Designing an antibody Fv against ribosomal protein bS20

The target is small ribosomal subunit protein bS20 from Verrucomicrobiota: MPNIKSAKRRMRSDEVKQTRNRGIKSSLKTAERRLDDAIKDGNKENTSSALKDVNSSYDRAAKHGVIHASKASRKKSRLAARANAAA

The starting Fv, with its heavy and light chains each numbered sequentially: VH: EVQLVQSGAEVKKPGSSVKVSCKASGGSLFFYAVSWVRQAPGQGLEWMGVIIPLVGVANYAQKFQGRVTITADESTSTAYMELSSLRSEDTAVYYCARSLYIESPLDYWGQGTLVTVSS VL: NFMLTQPHSVSESPGKTVTISCTRSSGSIDDNHVQWYQQRPGSAPTTVIYEDDQRPSGVPDRFSGSIDSSSNSASLTISGLKTEDEADYYCQSYDSSLGVRVFGGGTKLTVL

All structures and outcomes here are computed predictions, and none has been checked by experiment.

1. Heavy Val57 in CDR-H2 rests against target Ser27, so what does the polar mutation V57N do? It ranks worse, and the starting design remains the running best. The variant cannot be placed reliably on the target, which leaves only the inference that this spot prefers a small nonpolar side chain to an amide.

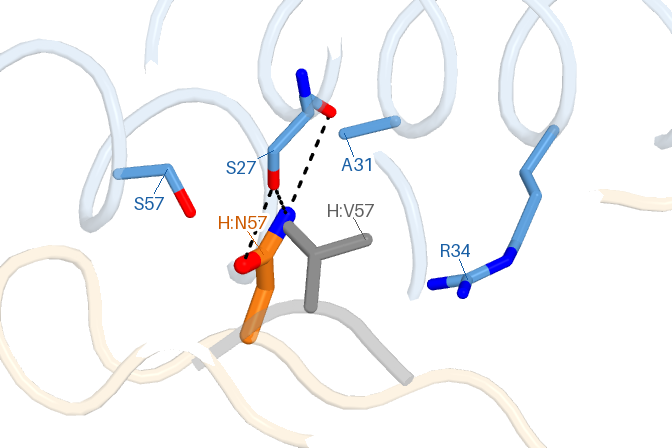
Heavy V57N near target Ser27, Ala31, Arg34 and Ser57, with the old side chain gray, the new one orange and target residues blue. These views use one predicted model apiece and draw its polar contacts as dashes; the discussion ignores those that don't recur across predictions.

2. What follows from heavy F31E+Y101S, which replaces the CDR-H1 ring lying on target Arg20 and the CDR-H3 ring lying on target Thr19? Predicted affinity rises sharply, and the pair joins the running best. Heavy Glu31 still packs against target Arg20 and adds a salt bridge to it, while heavy Ser101 only grazes target Thr19 and Gly23. Charge pairing is a plausible reason, though either mutation could contribute.

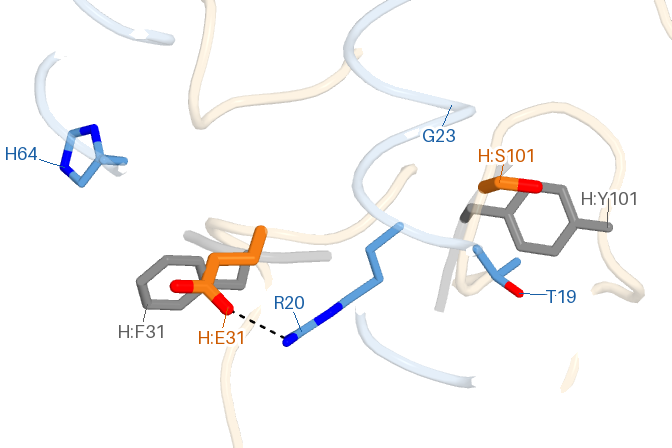
Heavy F31E+Y101S with target Thr19, Arg20, Gly23 and His64.

3. Heavy Glu31 pairs with target Arg20, while light Gly99 in CDR-L3 has no lasting contact, so how does heavy E31G + light G99R fare? It comes out far behind in the prediction and is dropped. Heavy Gly31 hardly reaches target Arg20. Light Arg99 hydrogen-bonds to target Thr30 and lies against both that residue and target Arg33. The lost salt bridge and repulsion between the arginines may both hurt.

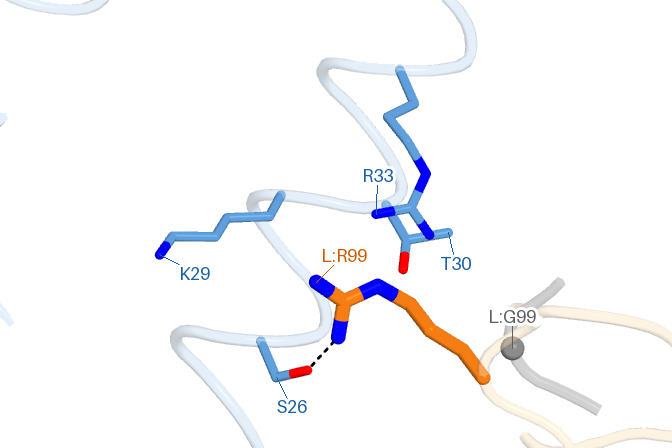
Light G99R with target Ser26, Lys29, Thr30 and Arg33.

4. What happens when heavy S101K lengthens the serine that brushes target Thr19 and Gly23? The variant outperforms the running best in silico and replaces it. Heavy Lys101 now packs against both residues. Its long aliphatic stem probably covers this patch of helix well enough to offset the nearby positive charge of target Arg22.

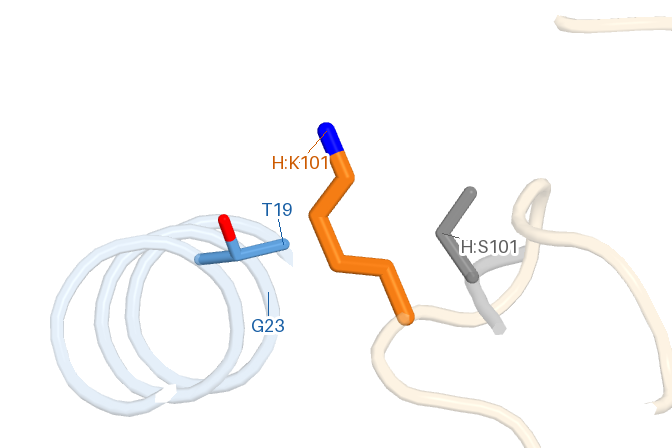
Heavy S101K with target Thr19 and Gly23.

5. Heavy Phe30 in CDR-H1 leans on target His64, so what comes of adding a hydroxyl through F30Y? The predicted effect is strongly negative, and phenylalanine stays. Heavy Tyr30 keeps the packing and hydrogen-bonds to the histidine. Elsewhere, heavy Val57 gains contact with target Thr30, and heavy Leu54 loses target Val66. The hydroxyl may disturb how CDR-H2 sits, a reminder that a new hydrogen bond need not be a net gain.

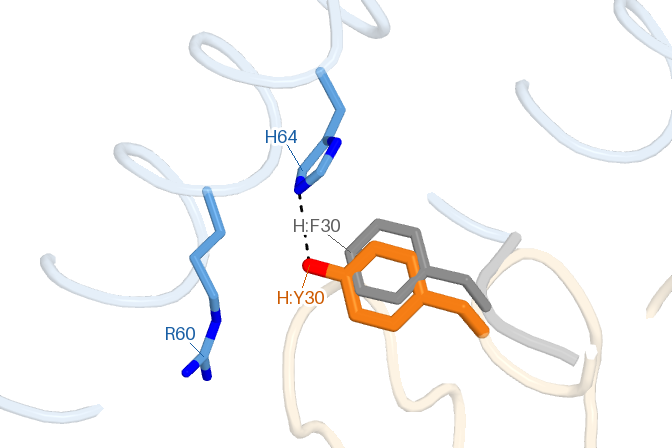
Heavy F30Y with target Arg60 and His64.

6. Heavy Leu54 in CDR-H2 nestles among target Ile24, His64 and Val66, with its backbone hydrogen-bonded to target Arg60; how does L54Y compare? It ranks far worse and is set aside. No dependable pose emerges, but a long, rigid tyrosine probably fits poorly in the space that holds leucine.

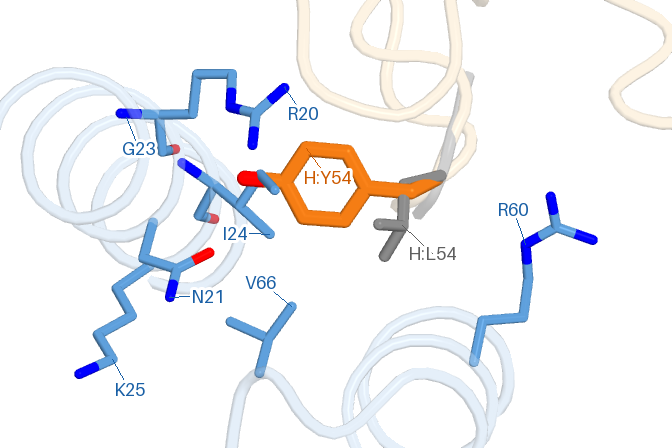
Heavy L54Y laid onto the earlier pose, with nearby target residues including Arg20, Ile24, Arg60 and Val66.

7. What does heavy V55N do next door, where valine touches target Ile24, Leu28, Ser57 and Ala61 and makes a backbone hydrogen bond to that serine? Predicted affinity falls steeply, so valine is kept. The variant's placement is uncertain. Asparagine is similar in size, which suggests that the cost lies in burying an amide in a mostly hydrophobic pocket.

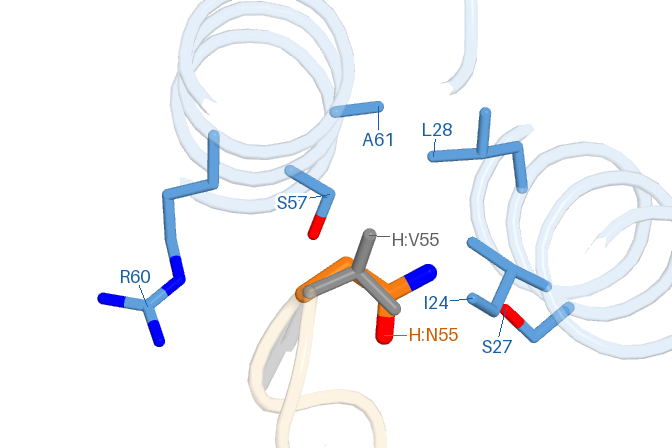
Heavy V55N laid onto the earlier pose, with target Ile24, Ser27, Leu28, Ser57, Arg60 and Ala61.

8. With heavy Glu31 bridging to target Arg20 and heavy Lys101 covering target Thr19 and Gly23, where does heavy E31F+K101N land? It underperforms in silico, leaving the running best unchanged. Heavy Phe31 lies on target Arg20 and His64 without a salt bridge, and heavy Asn101 hydrogen-bonds to the backbone of target Thr19 while touching target Gly23. Heavy Tyr32 loses its hydrogen bond to target Arg20, and heavy Leu54 and Val55 lose target Val66 and Ile24, respectively. These losses likely outweigh the gains, though neither mutation can be blamed alone.

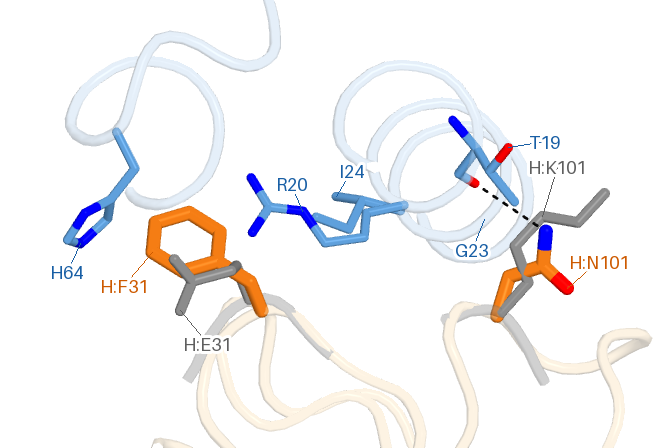
Heavy E31F+K101N with target Thr19, Arg20, Gly23, Ile24 and His64.

9. How does heavy L54W fare in place of the leucine that meets target Ile24, His64 and Val66? It comes out far behind in the prediction, and leucine remains. There is no trustworthy pose to inspect. Tryptophan is hydrophobic too, so its bulk and shape are the likelier problem.

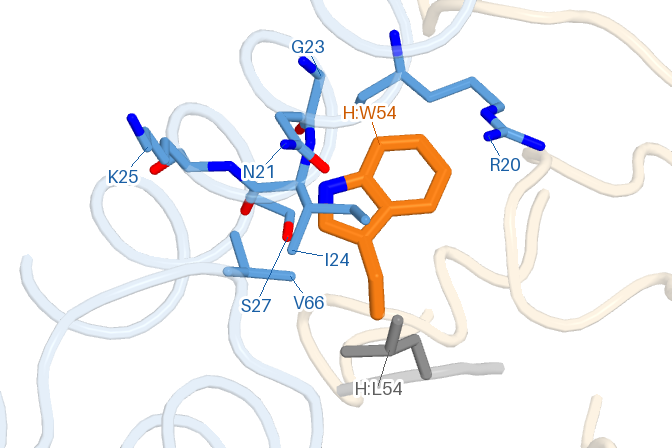
Heavy L54W laid onto the earlier pose, with nearby target residues including Arg20, Ile24, Ser27 and Val66.

10. Heavy Asn59 in CDR-H2 hydrogen-bonds to target Arg34, and light Asp53 in CDR-L2 has no stable contact, so what does heavy N59D + light D53Y bring? The pair ranks far worse, and neither mutation is kept. An aspartate beside an arginine looks attractive on paper, but with no reliable pose the contacts cannot explain the result or assign it to either change.

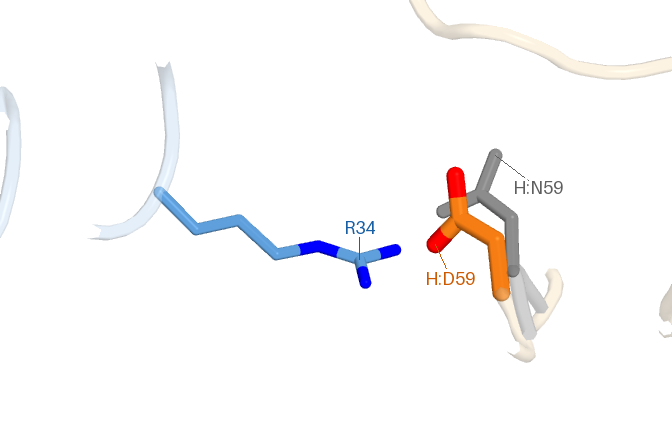
Heavy N59D laid onto the earlier pose, with target Arg34.

11. What if heavy L54N puts a compact polar side chain where leucine contacts target Ile24, His64 and Val66? The predicted effect is large and negative, so the running best stands. The model settles on no clear placement. Asparagine roughly shares leucine's branching, so alongside the aromatic variants it suggests that the site needs both a matching shape and a nonpolar surface.

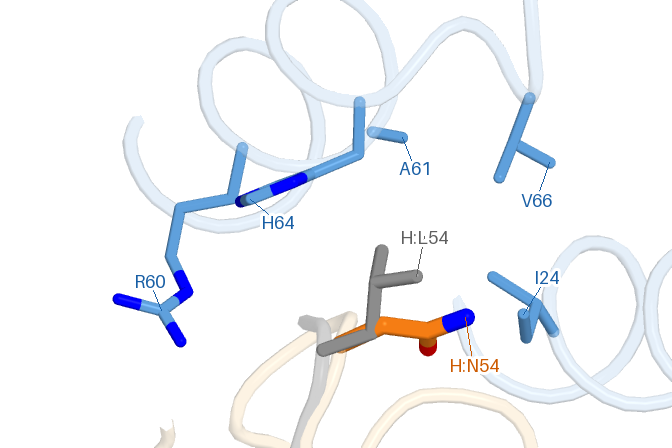
Heavy L54N laid onto the earlier pose, with target Ile24, Arg60, Ala61, His64 and Val66.

12. What is the effect of heavy L54W + light D53G, changing that same packed leucine along with an aspartate that makes no steady contact? The variant underperforms by a wide margin in silico and is discarded. Its pose is unresolved. Heavy L54W does similar damage alone in step 9, so little can be learned about the light mutation.

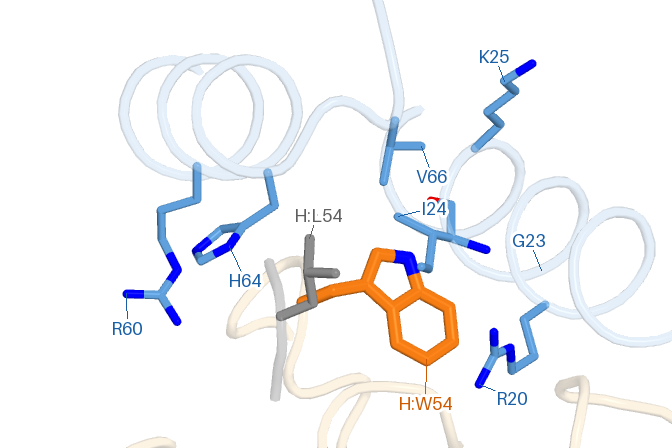
Heavy L54W laid onto the earlier pose, with nearby target residues including Ile24, Arg60, His64 and Val66.

13. Heavy Ile102 in CDR-H3 has no consistent contact with the target, so what does I102W change? Predicted affinity rises, and the mutation enters the running best. Heavy Trp102 lies against target Ser27 and Thr30. The broad indole probably spans a gap that isoleucine leaves open, covering residues about a helical turn apart.

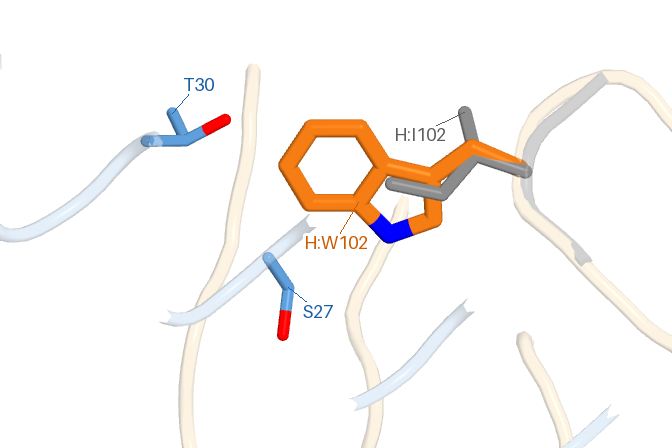
Heavy I102W with target Ser27 and Thr30.

14. How does the design respond when heavy W102L swaps that ring on target Ser27 and Thr30 for a branched aliphatic side chain? It ranks far worse, and tryptophan is retained. Heavy Leu102 reaches target Ser27 but not Thr30, while heavy Ile52 also picks up the serine. Since isoleucine and leucine both trail tryptophan, reach and flat surface seem to matter beyond simple hydrophobicity.

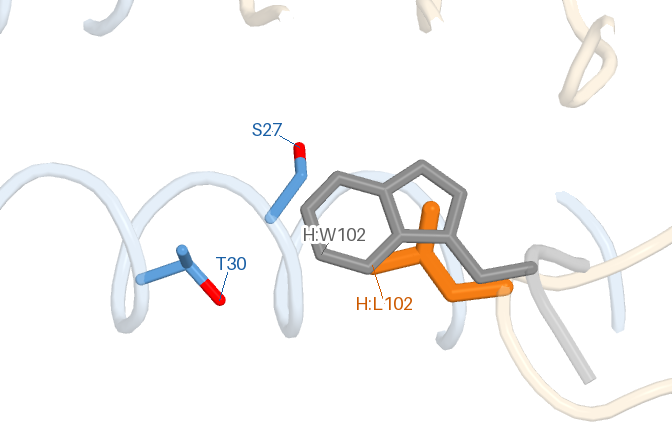
Heavy W102L with target Ser27 and Thr30.

15. What results from heavy V57W, which enlarges the valine resting on target Ser27? Predicted affinity falls sharply, and valine stays. Heavy Trp57 touches target Ser27 and Thr30, but the Fv shifts. Heavy Tyr32 loses its hydrogen bond to target Arg20, and heavy Ile52 and Val55 part from target Ile24 and Leu28, respectively. The ring apparently makes room for itself at the expense of the wider interface.

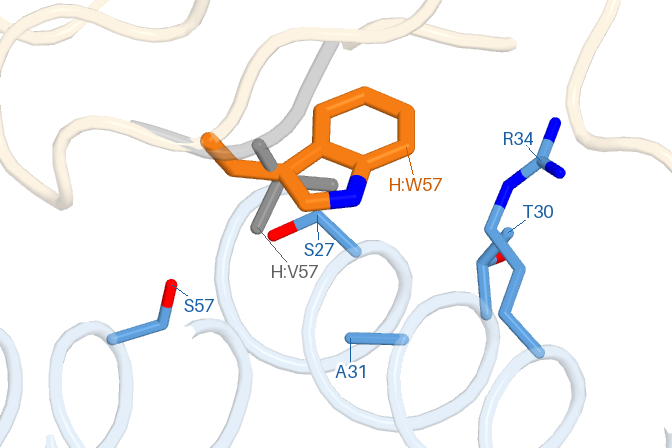
Heavy V57W with target Ser27, Thr30, Ala31, Arg34 and Ser57.

The best design overall comes from step 13, carries heavy F31E+Y101K+I102W and ranks far better than the start, with a confidently predicted interface: VH: EVQLVQSGAEVKKPGSSVKVSCKASGGSLFEYAVSWVRQAPGQGLEWMGVIIPLVGVANYAQKFQGRVTITADESTSTAYMELSSLRSEDTAVYYCARSLKWESPLDYWGQGTLVTVSS VL: NFMLTQPHSVSESPGKTVTISCTRSSGSIDDNHVQWYQQRPGSAPTTVIYEDDQRPSGVPDRFSGSIDSSSNSASLTISGLKTEDEADYYCQSYDSSLGVRVFGGGTKLTVL

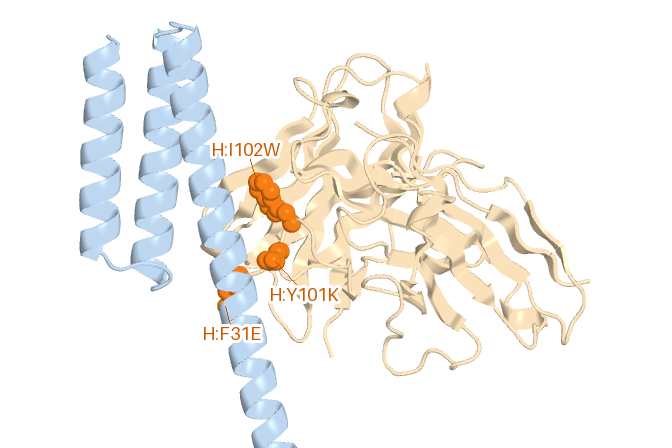
The whole final complex, with the target pale blue, the binder pale orange and side chains that differ from the start as orange spheres.

The predictions favor a binder that holds this largely helical site through its heavy chain, with compact nonpolar side chains in CDR-H2. Heavy Ile52, Leu54 and Val55 gather around target Ile24, with the leucine extending to target His64 and Val66 and the valine to target Leu28 and Ala61. Heavy Val57 rests on target Ser27. Hydrogen bonds from this loop's backbone reach target Arg34, Ser57 and Arg60, and heavy Asn59 also bonds to target Arg34.

Around that core, the favored design meets basic target residues with acidic or polar partners. Heavy Glu31 and Tyr32 sit at target Arg20, although the glutamate shows only packing in the final model and is never tested alone. Heavy Glu74 in the framework forms salt bridges with target Arg60 and Lys63. In CDR-H3, the predictions reward reach: beside heavy Leu100, they prefer lysine at heavy 101 over target Thr19 and Gly23, and tryptophan at heavy 102 across target Ser27 and Thr30.

The predictions disfavor asparagine at heavy 54, 55 or 57, large rings at heavy 54 or 57, tyrosine in place of heavy Phe30, and smaller aliphatic side chains at heavy 102. Glycine at heavy 31, aspartate at heavy 59 and an arginine near target Arg33 also warrant caution, though that evidence comes only from paired mutations.